# A minibinder against a putative DUF2886 family protein

The starting design is a 67-residue minibinder with two helices and, between them, two strands joined by a loop. Both helices and the loop rest against a largely β-strand surface of the target, a putative DUF2886 family protein from Octadecabacter antarcticus. Every structure and outcome here reflects a computational prediction of the interface, and none is a laboratory measurement.

Target sequence: MLISVISRDVTAYIYPGAVNGAKVTWLSADGLSMTFDRGFLVGTRGFGFDMMGADISGALAGLSGTSSHSRSYDFLNGLSQIERLRFQCQTTQARRETIEIVQRSYTTTVFEERCTGESESYTNTYWQDSSGLIRQSRQWVSPGLGFIGYQLL

Starting binder sequence: NELYELLREQFKILLELAAAVASSSSSSVTFSRNFGTTTVSTKDFLRWLLKQLKEMQKLLEEFEKSQ

A model of the two together, with the target as the first chain:
Amino acid sequence: MLISVISRDVTAYIYPGAVNGAKVTWLSADGLSMTFDRGFLVGTRGFGFDMMGADISGALAGLSGTSSHSRSYDFLNGLSQIERLRFQCQTTQARRETIEIVQRSYTTTVFEERCTGESESYTNTYWQDSSGLIRQSRQWVSPGLGFIGYQLL
Amino acid sequence: NELYELLREQFKILLELAAAVASSSSSSVTFSRNFGTTTVSTKDFLRWLLKQLKEMQKLLEEFEKSQ
């Protein structure tokens, strides 16, 4: 997949490195990793303040028409301690959009997931194709890193 | 096994893309990145693709040796 770390203005290709059920871990050439579960980010390594785990059950339900859900994340902070962040979220079907990913076009339905927590607020965006696959997304990662964007080739 | 098949699929996709870019008469390639459009030279984009393909081929070869 093509991955962009938006705050750092860096784009790279990342490769499949592991499959564990529905979870796929993608690797960069320099040893960074991102784990996705059905298109939702659930883990990072090598970024600092890494996501150790995430509950995505509500996010999945949001793509199936449930308007409100919760999210939780477990992060590893700078003291090697687990720091849990919780969010109340609302997902809406915002629009249909035709997108281009490296000279290929996809007709997509766009979902916006608006989340509010104690100290953070963010909006995630997902471009779902006709098969139900998330082809493109913009997702919040962590307080320090901000957002990633990915395009599944 | 699932990982190996996923790697082979990604390799095939990148090969097809490289072939399409290499056969293009355009001097530049335009694609979506970071919610914007990025334009790069066809030569630089093809060089970047070939670098990715080389890394994936190495991973596939390592996988095949372990089978």
């Amino acid at each position: 997949m093509l991955i962009s770390v938006i705050s750092r203005d860096v784009t790279a290709y990342i490769y499949p490195g592991a499959v564990n059920g529905a979870k796929v871990t993608w690797l960069s050439a320099d040893g960074l990793s991102m784990t996705f579960d059905r298109g939702f980010l659930v883990g990072t390594r090598g970024f600092g303040f890494d996501m150790m785990g995430a509950d995505i059950s509500g996010a999945l339900a949001g793509l199936s028409g449930t308007s409100s859900h919760s999210r939780s994340y477990d992060f590893l902070n700078g003291l090697s301690q687990i720091e849990r962040l919780r969010f109340q979220c609302q997902t809406t079907q915002a629009r249909r959009e035709t997108i281009e990913i490296v000279q290929r076009s996809y007709t997509t339905t766009v979902f916006e997931e608006r989340c509010t927590g104690e100290s953070e607020s963010y909006t995630n965006t997902y471009w779902q194709d006709s098969s139900g696959l998330i082809r493109q997304s913009r997702q919040w990662v962590s307080p320090g890193l901000g957002f990633i964007g990915y395009q599944l080739l | 096994n699932e990982l190996y098949e996923l790697l082979r699929e990604q390799f095939k996709i990148l090969l097809e893309l490289a072939a399409a870019v290499a056969s293009s008469s355009s001097s530049s390639v335009t694609f979506s990145r970071n919610f914007g459009t990025t334009t790069v030279s066809t030569k630089d984009f093809l060089r970047w693709l070939l670098k990715q393909l080389k890394e994936m081929q190495k991973l596939l070869e390592e996988f095949e040796k372990s089978q």

The binder's first helix runs from target V19 and P16 to V102 and R104. Its second helix covers target Y13 and Y15, and its loop reaches I6 and Q151. Each candidate is made from, and compared with, the reference, meaning the best design so far.

## The loop and its flanking helices

What comes of N34Q+F45L, where binder N34 only grazes the target and F45 leans on target V102?

Predicted binding is essentially unchanged, and the starting design remains the reference. Q34 reaches target W127, while L45 has no steady partner and binder R33 loses target T11. These changes may offset each other.

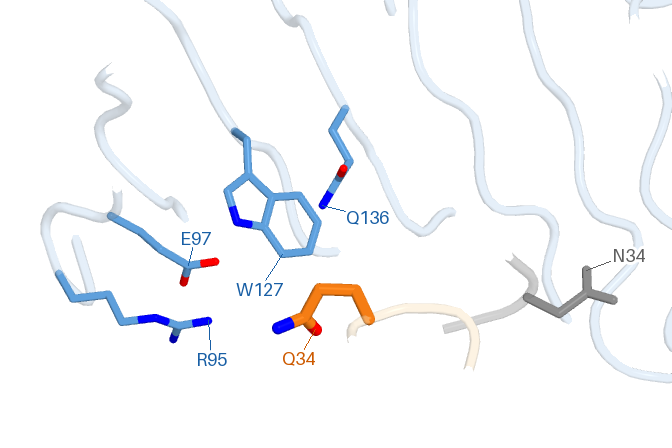
N34Q near target E97, W127 and Q136, with the old binder laid onto the new pose; close-ups show old side chains in gray, new ones in orange and target residues in blue. Each close-up shows one of several predicted models, with close polar atoms joined by dashes; a bond that most other predictions lack is treated as absent in the text.

How does E2W+L7Y+L17F+E55M fare, replacing residues that touch target V19, P16, V102 and Y15, respectively?

Predicted affinity decreases. The candidate cannot be placed reliably on the target, so no contact singles out a culprit.

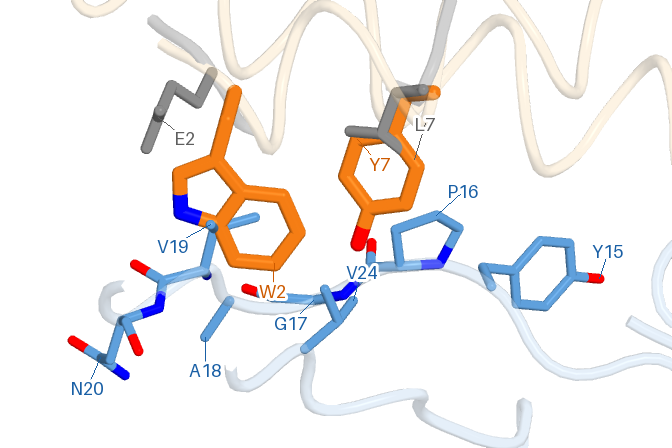
L7Y and E2W near target P16 and V19, with the candidate laid onto the earlier design's pose.

What about S32A+V40R+K51R+Q52I? Binder S32 hydrogen-bonds to target E100 and Q151, Q52 touches target Y13 and hydrogen-bonds to Y15, and V40 and K51 have no lasting target contacts.

Predicted binding is improved, making this the reference. A32 only skims the surface, I52 stays against target Y13, and binder F35 gains target Q151, although R33 loses T11. Nonpolar isoleucine may suit the tyrosine ring, but the credit cannot be divided among the four mutations.

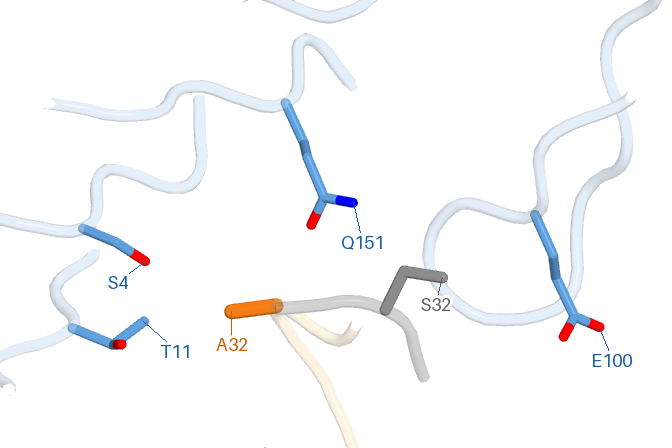
S32A beside target S4, T11, E100 and Q151.

What does F31P+F35L do, when binder F31 lies on target L2 and T11, and F35 sits among I6, Q136, G149 and their neighbours?

It reduces predicted binding and leaves the binder's placement uncertain. Proline could disturb the first strand, though this pair does not separate the two effects.

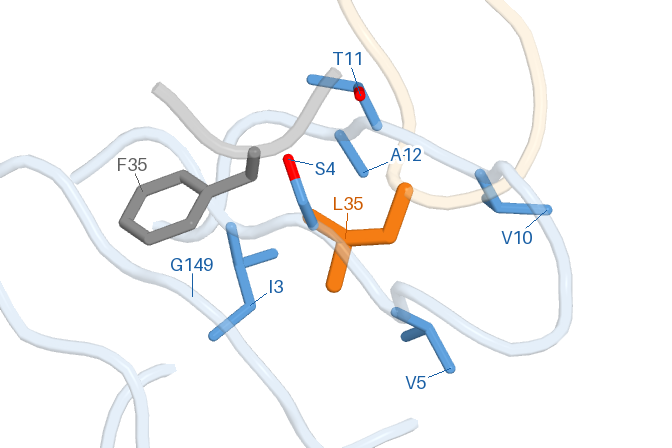
F35L near target S4, T11 and G149, with the candidate laid onto the earlier design's pose.

Does E2K, a charge reversal where the first helix meets target V19, make a difference?

Predicted affinity holds about level, so E2 stays. Lysine touches V19 too, suggesting that this contact depends little on the sign of the charge.

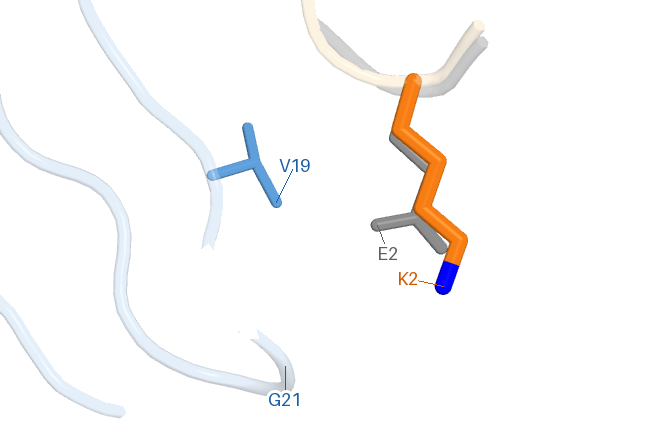
E2K beside target V19 and G21.

What happens with L17R, which puts a charge in place of the first-helix leucine touching target V102?

Predicted affinity increases, and R17 joins the reference. It keeps V102, adds contacts with target R104 and L153, and hydrogen-bonds to Y106 and the I101 backbone. Its long stem and polar tip probably gain enough to outweigh the nearby positive charges of target R104 and R135.

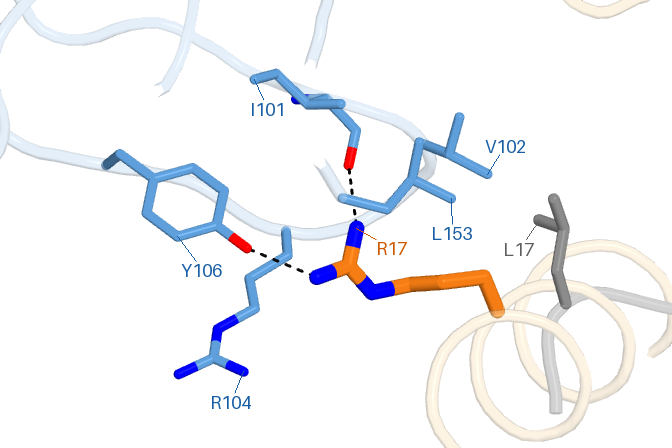
L17R among target I101, V102, R104, Y106 and L153.

## The first strand and the helix faces

How does F31P behave alone, removing the ring that rests on target L2 and T11?

Predicted binding is greatly reduced, and no dependable bound arrangement emerges. Proline lacks both the aromatic surface and the backbone NH used in strand pairing, and either loss could matter.

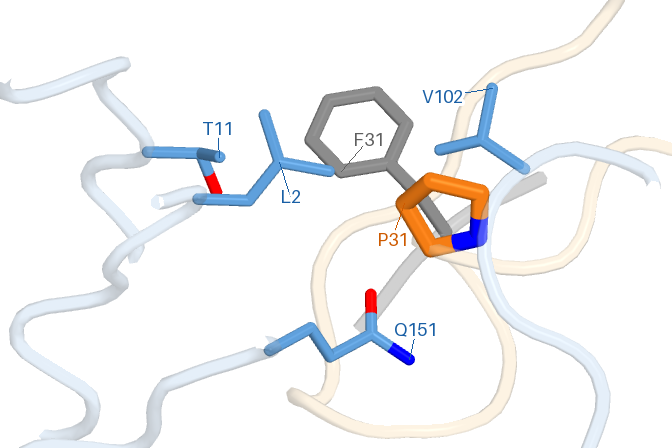
F31P near target L2, T11, V102 and Q151.

What is the effect of I13Y, at the first helix's contact with target L153?

Predicted affinity decreases sharply. The modelled complex is too uncertain to show why, though the larger tyrosine may crowd the interface.

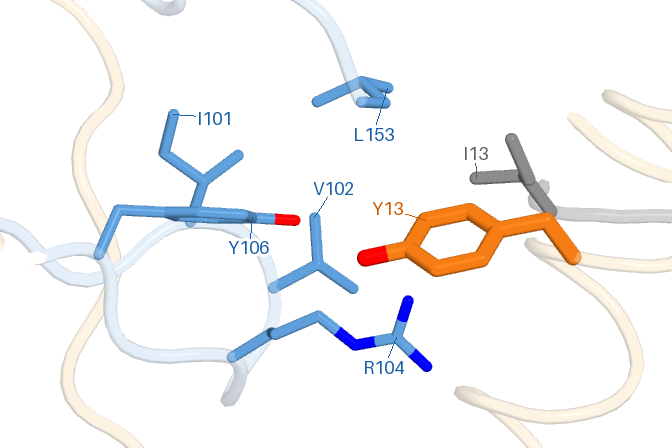
I13Y near target V102, R104, Y106 and L153.

And F45I, which changes the second-helix ring lying against target V102?

Here predicted binding is reduced. I45 makes no consistent target contact, and binder A32 and M56 lose target Q151 and Y15. Leucine also gave up V102, with no net cost alongside N34Q, so isoleucine's β-branching, less comfortable in a helix, may contribute.

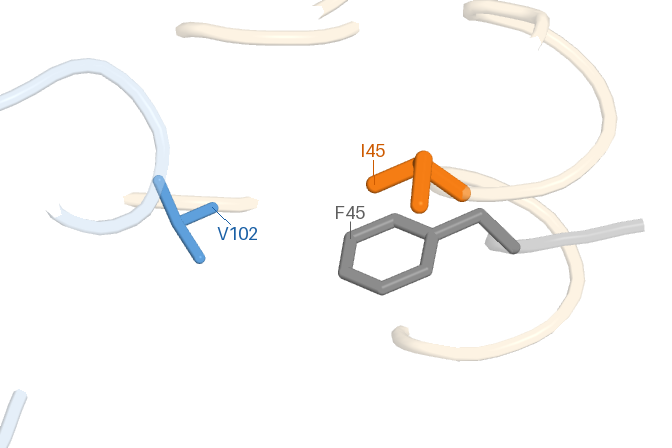
F45I beside target V102.

What follows from L3F+A20V, enlarging binder L3 over target P16 through V19 and A20 against target Q103?

There is no appreciable change in predicted affinity, and neither mutation is kept. Both new residues retain the same partners, so the extra bulk seems tolerated without adding much.

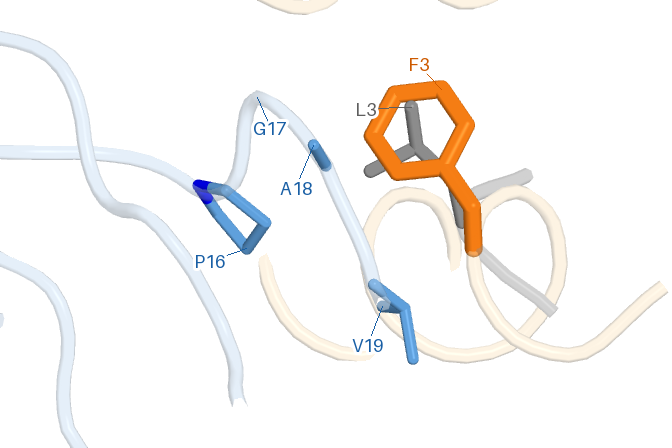
L3F over target P16, G17, A18 and V19.

Where does E2R+L6Y+L14M+F45M lead? The old residues touch target V19, the P16 and V24 pair, Y13 and V102, respectively.

Predicted binding is much reduced, with no trustworthy placement. Since position 2 accepted lysine, the three altered hydrophobic contacts are likelier causes, but none is isolated.

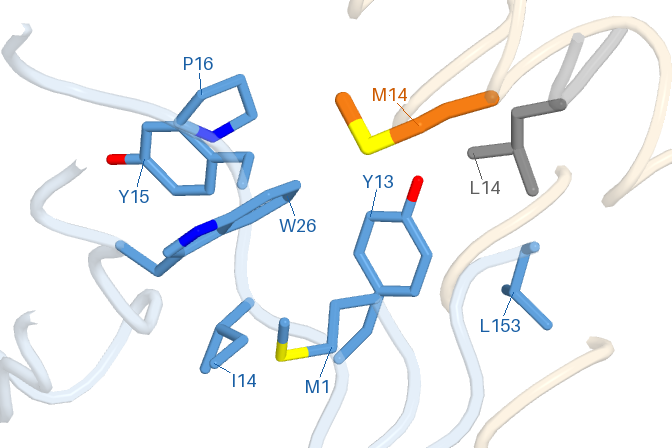
L14M near target M1, Y13, W26 and L153.

What about Q10M+L14I, where binder Q10 lies against target P16 and W26, and L14 against Y13?

A large decrease in predicted affinity results, and the new contacts cannot be read with confidence. This candidate and the previous one both replace L14, which hints at a preference for leucine without proving it.

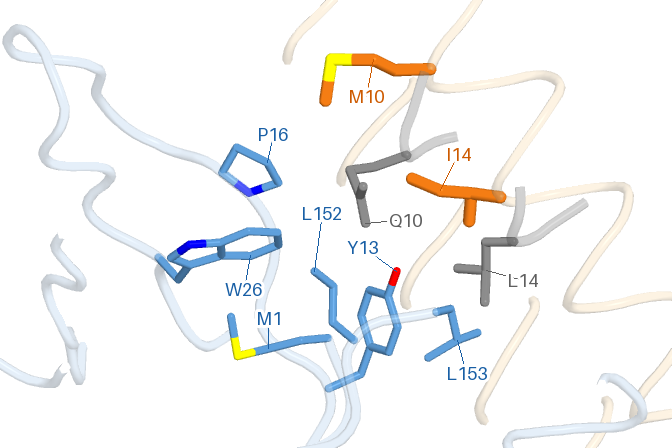
Q10M and L14I near target Y13, P16 and W26, with the candidate laid onto the earlier design's pose.

What if R17Q+A20R moves the arginine along the helix? Binder R17 hydrogen-bonds to target I101 and Y106, while A20 touches Q103.

Predicted affinity decreases. Q17 keeps target V102 and hydrogen-bonds to Y13, and R20 bonds to Q103. These links apparently fail to replace the R17 network, although R20 may carry its own cost.

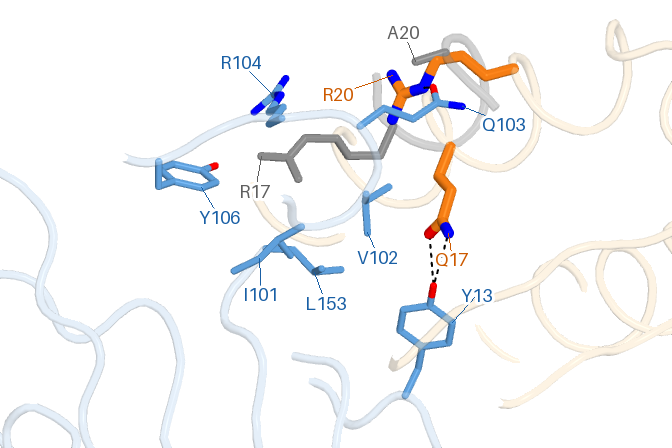
R17Q and A20R near target Y13, V102, Q103 and Y106.

## The loop, the second strand and the helix contacts

How does L3N+A20V+A32F+M56Y fare? Binder L3 covers target P16 through V19, A20 touches Q103, the A32 backbone bonds to Q151, and M56 meets Y15.

Predicted binding is strongly reduced. N3 bonds to the target V19 backbone but leaves P16 and G17, V20 keeps Q103, F32 spreads across the strands around S4 and Y150, and Y56 adds Y13. Lost nonpolar cover at position 3 or crowding at 32 could be responsible; added contacts alone do not ensure a gain.

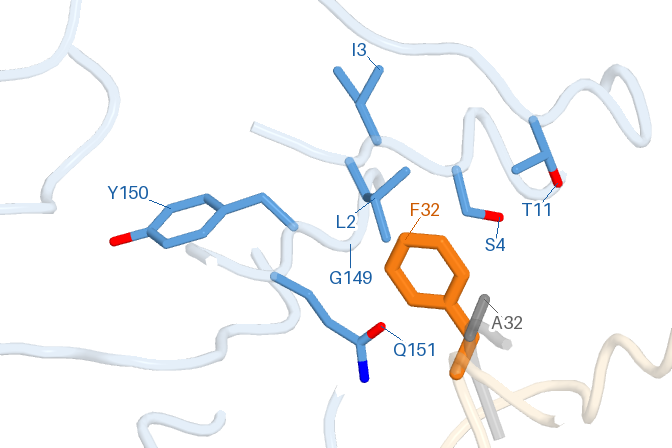
A32F against target L2, S4, T11, Y150 and Q151.

What does F35L do alone, shrinking the loop residue that spans target I6, W127, Q136 through R138 and G149 through Q151?

Predicted affinity decreases steeply, and the binder has no well-defined position. Leucine may be too small to secure the loop in this background.

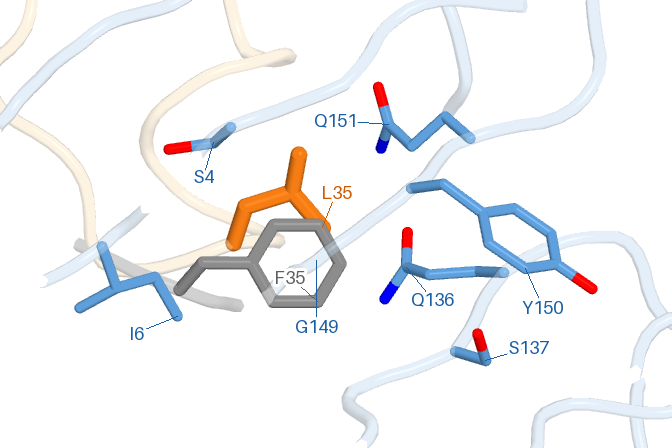
F35L near target S4, I6, Q136 and Y150.

And F35L+T38K, which pairs that mutation at the same patch with a change to the second-strand threonine hydrogen-bonded to target T11?

Predicted binding is improved, and both mutations enter the reference. K38 forms a salt bridge with target D9 and hydrogen-bonds to its backbone. L35 touches target Q136 and G149 through Q151, while the backbones of binder L35 and R33 bond to target S4 and Q151, respectively. Adding T38K reverses the effect of F35L, plausibly by giving the loop another anchor, but its effect with F35 is untested.

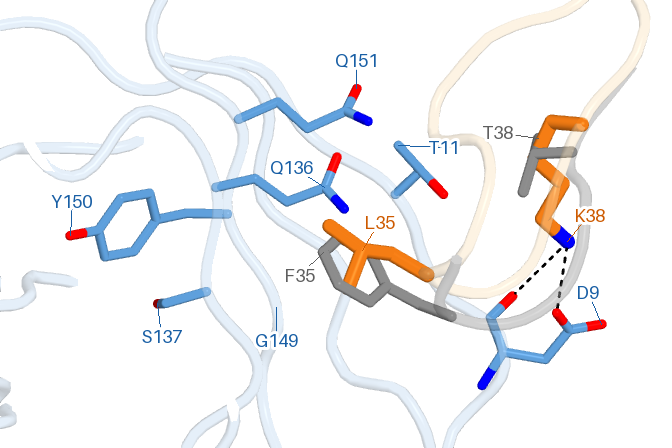
F35L and T38K near target D9, T11, Q136 and Q151.

What comes of L3I+L6G+L14H+R17D? Binder L3 and L6 cover the target's P16 region, L14 touches Y13, and R17 engages the area around V102 and Y106.

Predicted binding is greatly reduced, and the complex is no longer modelled with confidence. Glycine may loosen the helix and aspartate lacks arginine's reach, but the individual effects are unresolved.

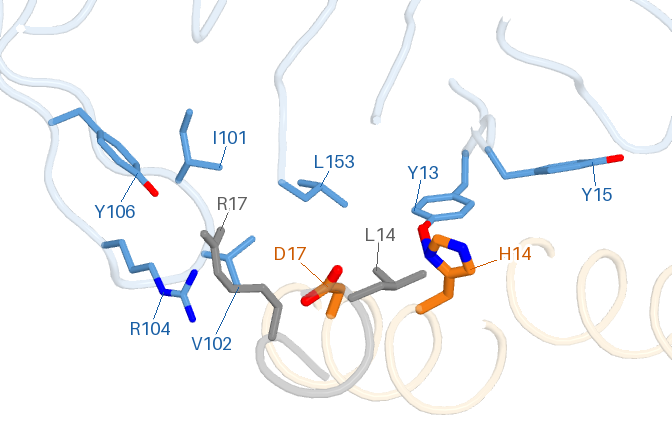
R17D and L14H near target Y13, V102, R104 and Y106.

## The whole interface

The best design carries L17R+S32A+F35L+T38K+V40R+K51R+Q52I. Its interface is confidently modelled, and its predicted binding is greatly improved over the start.

Final binder sequence: NELYELLREQFKILLERAAAVASSSSSSVTFARNLGTKTRSTKDFLRWLLRILKEMQKLLEEFEKSQ

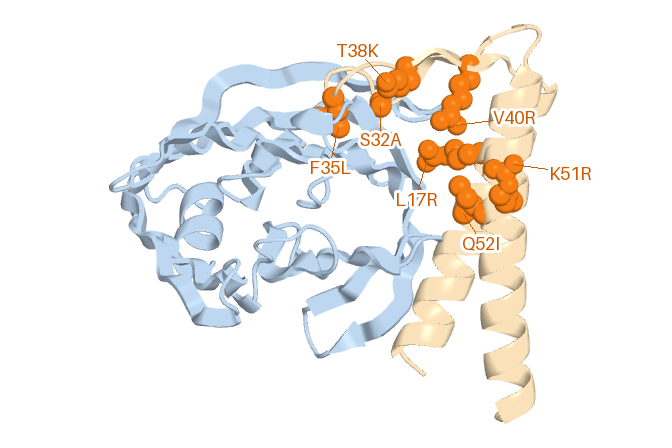
The final complex, with the target in pale blue, the binder in pale orange and side chains that differ from the start as orange spheres.

The predictions favor a largely nonpolar helical face with polar anchors nearby. Binder L3, L6 and Q10 cover the target's P16 region, and I13 meets L153. Binder L14, W48 and I52 surround target Y13, while M56 and L59 lie on Y15. Phenylalanine is favored at binder position 31, against target L2 and T11, and over isoleucine at 45, against V102.

The anchors are long, positive side chains: arginine at 17, reaching target Y106 and the I101 backbone, and lysine at 38, paired with target D9. Position 35 carries a hydrophobic residue, with leucine favored only alongside K38. Position 2 tolerates a charge reversal, and 3 and 20 accept somewhat larger nonpolar residues.

The predictions argue against proline at 31, tyrosine at 13, isoleucine at 45 and leucine at 35 without K38. They also discourage replacing L6, Q10, L14 or R17, though that evidence comes from combined mutations.